Editing a minibinder against a Bacillota aldoketomutase

Target, aldoketomutase from Bacillota: MKFDHFNFNVLDLEKSLAFYKEALGLEPVRRKEGDGFTLVYLGDGTGGFALELTWMHGRTEKYDLGEGEFHLALTTADIEAAHKKHEQMGCICFENPAMGIYFIEDPDGYWIEIVPQR

Starting binder: SEIDRRAEKMARRLGRLMSRQNGPAAAAFFGSPEVAAALTEAIRRLMARAAAGEPVPSPEYVEVVEHGDYRLIVLLAKENPRYFINTFERRQ

Predicted structure:
């Protein structure tokens, strides 16, 4: 078995696409139109694991993320540059400076952990 | 209220992340029901101040939760009322 994707349901597809491109450099690698929904798969340039965004057409109610005890993690080669960018974007939601990692929050409230590359 | 709901959720997420990141002393600290209650109220106060549009940076955007030999310092960042900076340390 191999990891293929993880899904986030989003209220505003274009807002999410702009966020993931600016914050994380993730680009669409596949798009699927269904009856009442759109799927976009975001890649990191490796051709492997993708973040799936699901946009349900016409939905306006905020998704209930439950306890929110889940997150996506990405590594970066330059965590200081990433932190400066995310601080300027205003998307940082959690930081423990002693640990050298932090989290950002996407437009729908999904948490992403930013980790220094080894 | 919406702030109360958000504060409870944030306090749980913050406590669990800090517990996992800072070793056995943090696990004991954040596992305490007294700390959980105090942290929820501290987060609620920070969120309420931010919602009221109060000026930052200021000491008023800092909360301290103490229990035993340890403390948690929670700072709400000036530019982003969702940005919590968390420092767990031994009390002096």
């Amino acid at each position: 078995m191999k990891f293929d994707h993880f899904n986030f349901n989003v209220l505003d597809l274009e807002k999410s696409l702009a966020f993931y491109k600016e914050a994380l450099g993730l680009e669409p690698v596949r798009r699927k139109e269904g009856d009442g929904f759109t799927l976009v798969y975001l890649g990191d340039g490796t051709g492997g694991f993708a973040l799936e965004l699901t946009w349900m057409h016409g939905r306006t109610e905020k998704y209930d993320l439950g306890e929110g005890e889940f997150h996506l993690a990405l590594t970066t080669a330059d965590i200081e540059a990433a932190h400066k960018k995310h601080e300027q974007m205003g998307c940082i939601c959690f930081e423990n400076p002693a640990m050298g990692i932090y989290f950002i929050e996407d437009p729908d409230g999904y948490w992403i952990e930013i980790v220094p590359q080894r | 209220s919406e702030i109360d709901r958000r504060a409870e959720k944030m306090a749980r997420r913050l406590g669990r992340l800090m517990s996992r990141q800072n070793g056995p002393a943090a696990a004991a600290f954040f596992g305490s029901p007294e700390v959980a209650a105090a942290l929820t109220e501290a987060i609620r106060r920070l969120m309420a101040r931010a919602a009221a549009g109060e000026p930052v940076p200021s000491p008023e955007y800092v909360e301290v939760v103490e229990h035993g030999d340890y403390r948690l310092i929670v700072l709400l960042a000036k530019e982003n009322p969702r940005y919590f900076i968390n420092t767990f340390e031994r009390r002096q």

All structures and changes in binding described here were computed, and none was measured.

Step 1. Note on R20E/Q21E: predicted binding fell sharply. In the binder's first helix, Arg20 had no steady target contact, while Gln21 hydrogen-bonded to target Asn96 and lay against Met99. The variant could not be placed reliably on the target, so its contacts were unknown. Either glutamate, or their combined shift toward negative charge, could have been responsible. The starting design remained the parent sequence.

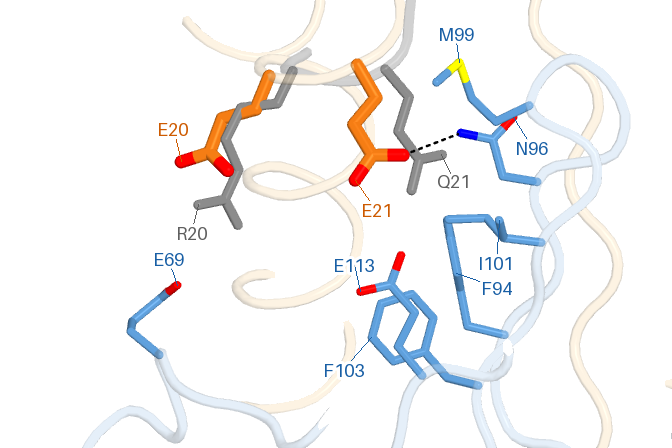
R20E/Q21E near target Asn96, Met99 and Glu113, with old side chains in gray, new ones in orange and target residues in blue. These views use one predicted model apiece and draw its polar contacts as dashes; the text counts only contacts that most of the models share.

Step 2. Predicted affinity after Y83N stood far above that of the parent sequence. Tyr83, in a binder loop, had hydrogen-bonded to target His83 and Glu95 and rested against Ile92 and Glu95. Asn83 gave up the histidine but kept the rest, and binder Ile85 gained contact with Glu95. A compact amide may have let the adjoining binder strand settle better than the bulky ring had. The edit was carried forward.

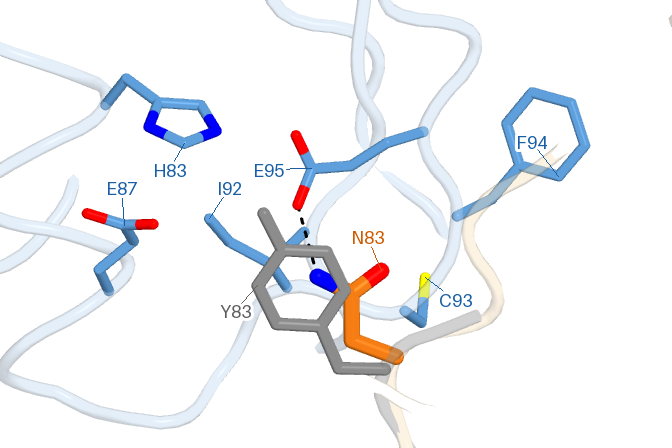
Y83N with target His83, Ile92 and Glu95.

Step 3. F84W strengthened modelled binding to the target. Position 84, in the binder's third strand, made backbone-to-backbone hydrogen bonds with target Cys93 and Glu95 both before and after. The larger ring added no target contact, and binder Asn80 stopped packing against target Gly90, so the contacts did not explain the gain. Trp84 joined the parent sequence.

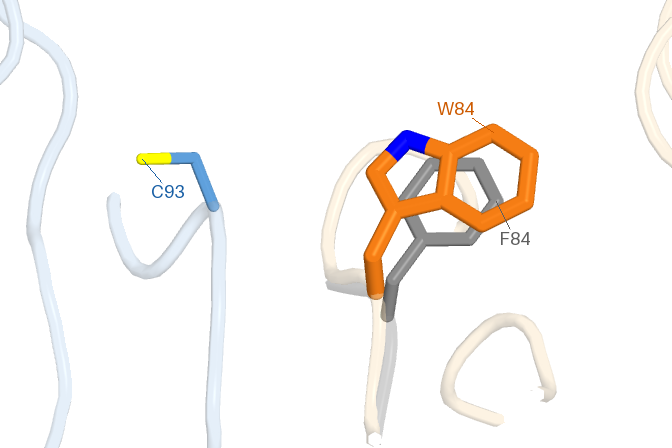
F84W beside target Cys93.

Step 4. With R82W in place, the binder was predicted to bind much worse. Arg82, in the binder loop, had formed a salt bridge with target Glu105, and the variant yielded no trustworthy arrangement of the complex. Tryptophan removed the positive charge and put a rigid ring in place of a flexible chain, either of which might have unsettled the loop. The edit was dropped.

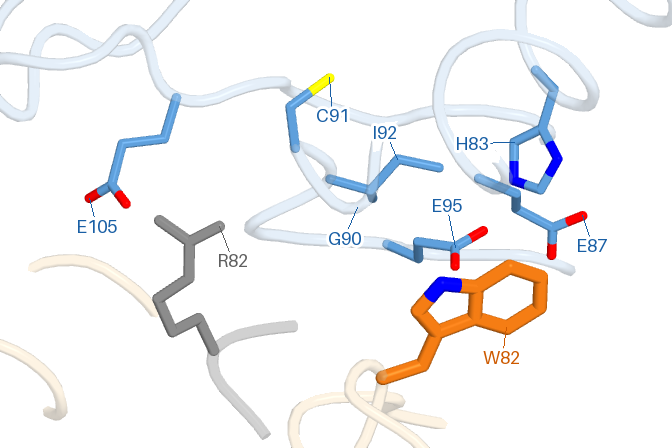
R82W overlaid on the parent's pose, near target Ile92, Glu95 and Glu105.

Step 5. The model suggested that R13K left affinity lower than before. Arg13, on the first helix, had hydrogen-bonded to the backbone of target Gly68 and packed against both Gly68 and Trp111. Lys13 kept the bond and the tryptophan contact but lost the packing on Gly68, while binder Asn80 regained target Gly90. Charge alone seemed insufficient here, and arginine's broad, flat tip probably fitted the target loop better. Arg13 stayed.

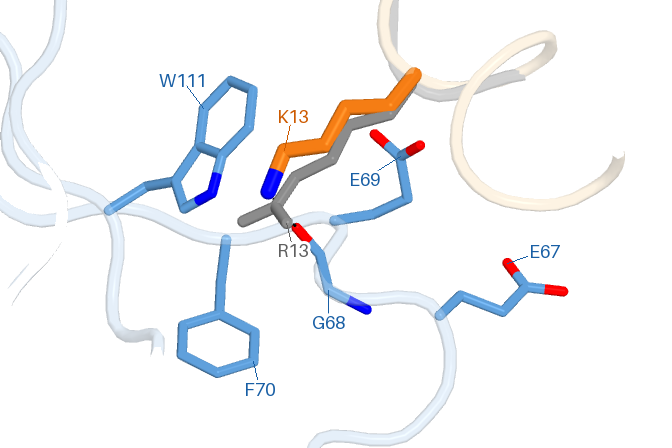
R13K with target Gly68, Glu69 and Trp111.

Step 6. The G31A/N86L variant was expected to bind more tightly than the parent sequence. Position 31, in the second helix, had no steady target contact as either residue. In the third strand, Leu86 kept the backbone pairing with target Glu95 but traded Asn86's additional bond to that backbone for packing against target Phe94. Binder Leu14 gained target Trp111 and binder Asn22 gained Met99, while binder Gln21 lost Phe94. Leucine suits an aromatic neighbour and alanine generally steadies a helix, so either could have helped. Both edits were carried forward.

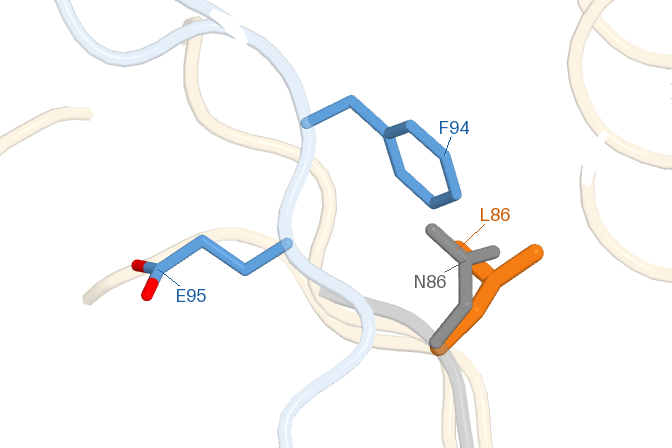
N86L with target Phe94 and Glu95.

Step 7. Note on R82K: predicted binding stayed about the same. The salt bridge from Arg82 to target Glu105 disappeared, and Lys82 only grazed target Ile92 and Cys93. That particular bridge therefore looked dispensable, and the trouble with tryptophan in step 4 more likely came from its shape or from removing the charge altogether. The parent sequence kept Arg82.

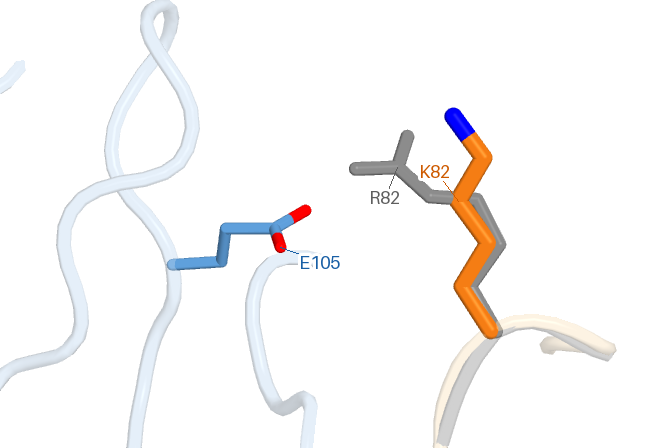
R82K with target Glu105.

Step 8. Computed affinity after R13H stood below that of the parent sequence. His13 lay against target Glu69 and Trp111 but had neither the hydrogen bond nor the packing that arginine made with Gly68. The shorter, mostly neutral side chain apparently could not reach the loop backbone in the same way. The edit was discarded.

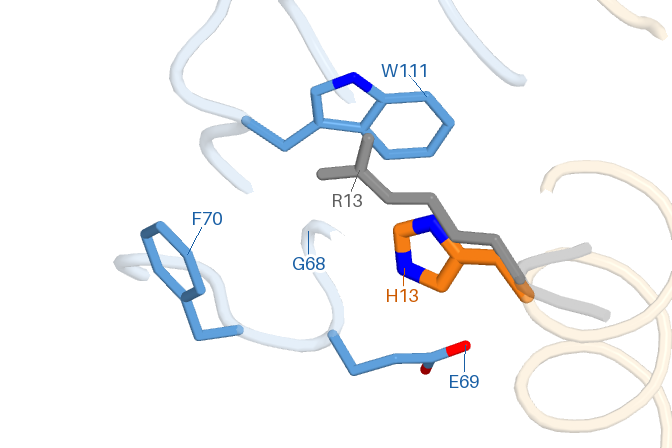
R13H with target Gly68, Glu69 and Trp111.

Step 9. Q21E/R82K weakened predicted binding. Binder Gln21 had hydrogen-bonded to target Asn96 and, in this parent sequence, packed against Ile101. Glu21 kept the packing, lost the bond and brought a negative charge close to target Glu113, while binder Asn22 lost Met99. Lys82 did hold the salt bridge to target Glu105 this time. Since R82K alone had made little difference, Q21E was the likelier cause. Neither edit was kept.

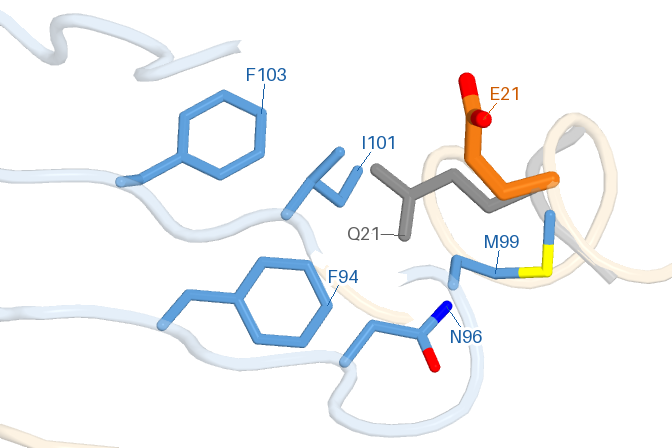
Q21E with target Asn96, Met99 and Ile101.

Step 10. With R12K/L86S in place, the binder was expected to bind far worse. On the first helix, Arg12 had only brushed target Glu67 and Glu69, and Lys12 brushed just Glu69. Ser86 preserved the backbone pairing with target Glu95 but no longer covered Phe94. Binder Leu14 also lost target Trp111, and binder Asn22 lost both its bond to Asn96 and its contact with Met99. The small polar serine was the stronger suspect, although it was not tested alone. The pair was set aside.

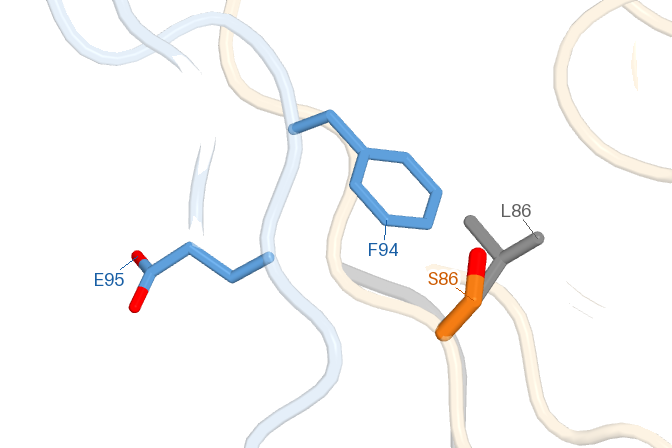
L86S with target Phe94 and Glu95.

Step 11. The model suggested that K9I/L86D left affinity much lower than before. Ile9, on the first helix, still touched target Glu67 but could not make lysine's hydrogen bond to the Gly66 backbone. Asp86 retained both the Phe94 contact and the Glu95 pairing, yet binder Leu14 and Asn22 lost the same contacts as in step 10. This hinted that position 86 needed a hydrophobic side chain, beyond merely touching Phe94, though the missing lysine bond may also have mattered. The parent sequence was unchanged.

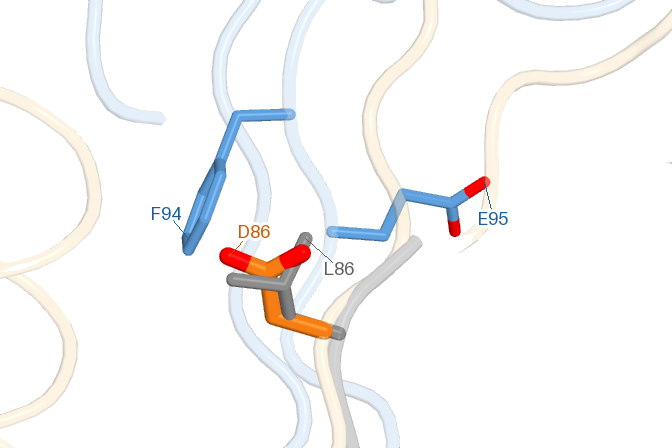
L86D with target Phe94 and Glu95.

Step 12. The E79D variant was predicted to bind about as well as the parent sequence. Neither acid at this binder loop position made a lasting contact with the target. Shortening the side chain while keeping its charge evidently mattered little, and Glu79 was retained.

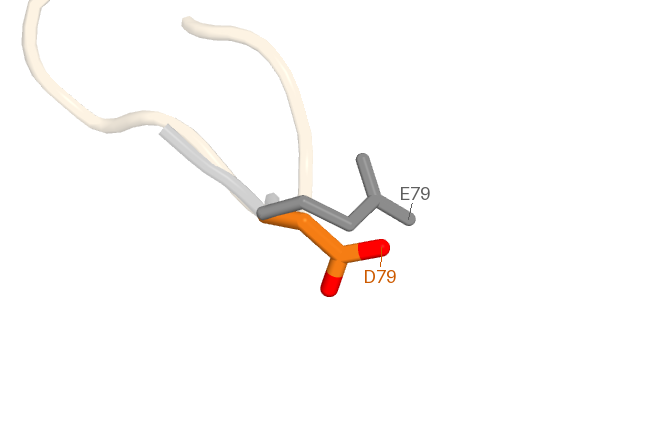
E79D, with no target residue close enough to be drawn.

Step 13. Note on M10I/R13I: computed binding dropped steeply. Binder Met10 had packed against target Trp111, whereas Ile10 made no steady contact. Ile13 still lay against Gly68 and Trp111 but could not hydrogen-bond to the Gly68 backbone. Two long, flexible side chains had become shorter, branched ones, probably loosening the first helix's hold on this patch, though their shares could not be separated. Both edits were dropped.

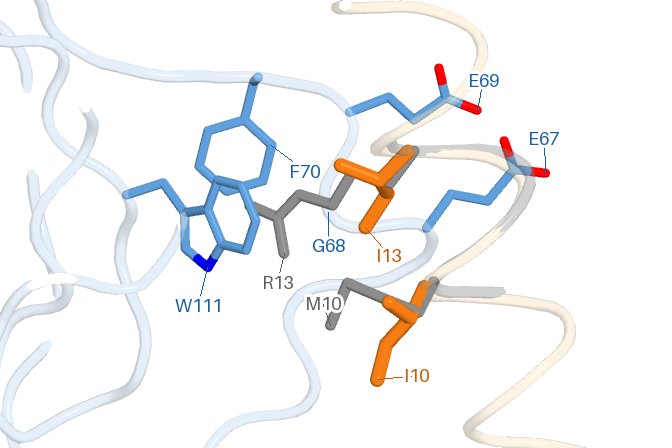
M10I/R13I with target Gly68, Glu69 and Trp111.

Step 14. Modelled affinity after Q21Y stood far below that of the parent sequence. Tyr21 packed against target Met99 as well as Ile101 and hydrogen-bonded to Glu113, but glutamine's bond to Asn96 was gone. Binder Asn22 lost target Met99, and binder Asn80 picked up Gly90. The new contacts apparently did not compensate for the Asn96 bond or for accommodating a large ring. Gln21 stayed.

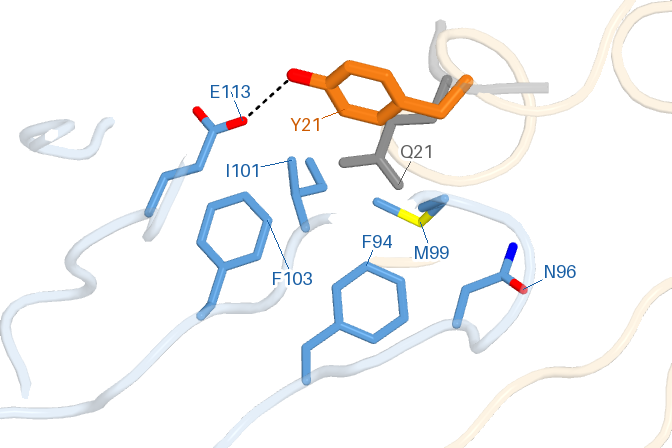
Q21Y with target Asn96, Met99, Ile101 and Glu113.

Step 15. T87Y left predicted binding essentially unchanged. Thr87, in the binder's third strand, had only skimmed target Pro97, and Tyr87 packed against it. Aromatic rings often sit well on proline, but this contact seemed too peripheral to matter. The edit was not adopted.

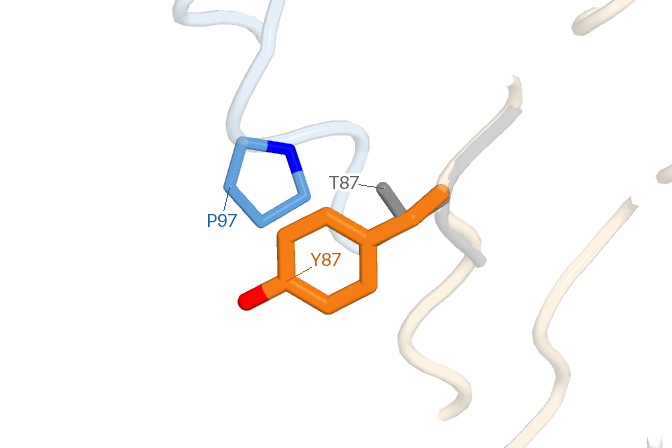
T87Y with target Pro97.

Step 16. With R16K in place, the binder was expected to bind about the same. Like arginine, Lys16 reached from the first helix to lie along target Glu69 and form a salt bridge with it. Unlike position 13, this site seemed content with either long, positive side chain. The parent sequence kept Arg16.

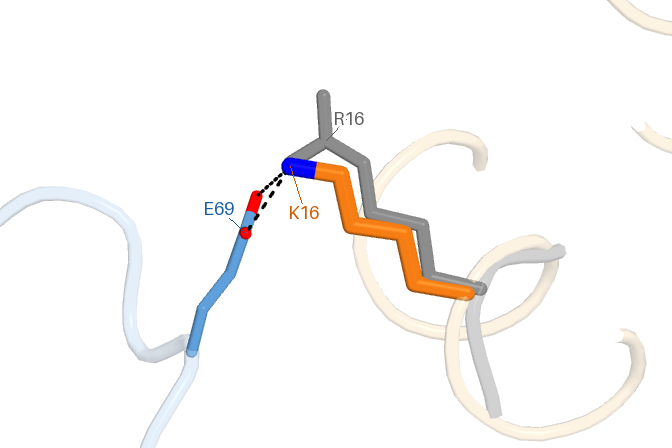
R16K with target Glu69.

Step 17. The model suggested that N83E left affinity lower than before. Binder Asn83 had packed against target Ile92 and Glu95 and hydrogen-bonded to the latter. Glu83 kept only the Ile92 contact and placed its carboxylate near that of Glu95. Exchanging a hydrogen bond for like-charge repulsion probably explained the decline, and the edit was discarded.

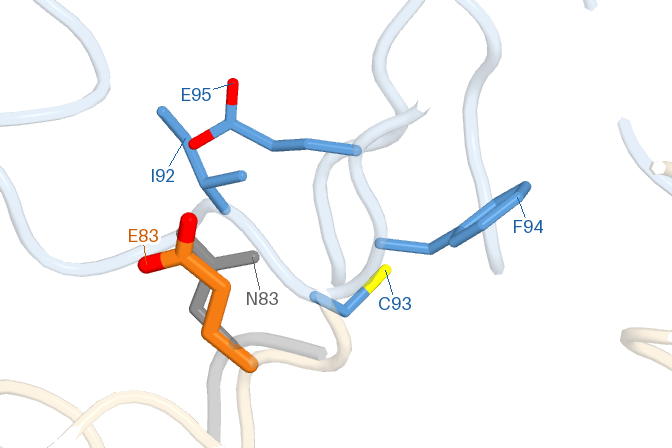
N83E with target Ile92 and Glu95.

Step 18. The Q21H variant was predicted to bind far less tightly than the parent sequence. His21 touched target Met99 but lost both the hydrogen bond to Asn96 and the packing against Ile101. Glutamate and tyrosine had also given up that bond, suggesting that glutamine's reach and neutral amide were what suited this site. The edit was not kept.

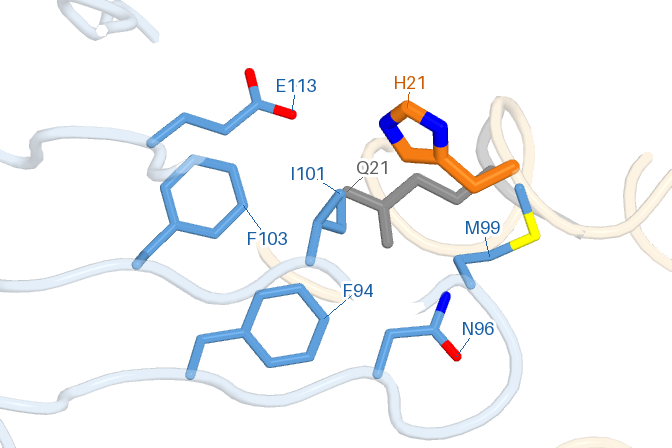
Q21H with target Asn96, Met99 and Ile101.

The best design overall was the one from step 6, carrying G31A/Y83N/F84W/N86L. It was predicted to bind far better than the starting binder, and its interface was modelled with confidence.

Final binder: SEIDRRAEKMARRLGRLMSRQNGPAAAAFFASPEVAAALTEAIRRLMARAAAGEPVPSPEYVEVVEHGDYRLIVLLAKENPRNWILTFERRQ

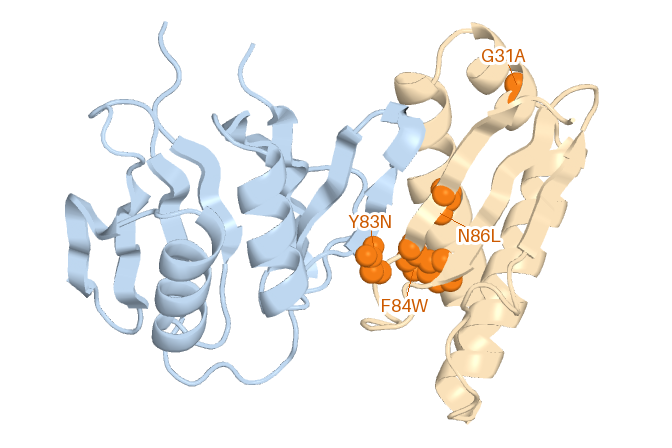
The final complex, with the target in pale blue, the binder in pale orange and side chains that differ from the start as orange spheres.

The predictions favored a binder that held this target with a helix and a strand. On the helix, hydrophobic Met10, Leu14, Leu17 and Met18 together covered target Trp111, Phe94 and Phe103, although only Met10 was edited, and never alone. Polar residues flanked them. Lys9 bonded to the target's Gly66 backbone, Arg13 both bonded to and packed against Gly68, and either arginine or lysine at position 16 paired with Glu69. Gln21 and Asn22 bonded to target Asn96, and no replacement tried matched glutamine at 21 or arginine at 13.

On the strand, the predictions favored backbone pairing with target Cys93 and Glu95, tryptophan at position 84 for reasons the contacts did not reveal, and probably a hydrophobic residue such as leucine at 86 against Phe94. Binder Ile85 rested on target Pro97. In the preceding loop, Asn80 bonded to the target backbone at Gly90 and Ile92, a small neutral amide did best at 83, and either arginine or lysine served at 82. Positions 79 and 87 tolerated the substitutions tried.

The predictions argued against acids at binder positions 21 and 83, near target Glu113 and Glu95, and against rings at 13, 21 and 82. Less certainly, because they came in paired edits, they also disfavored serine or aspartate at 86 and isoleucine at 9, 10 and 13.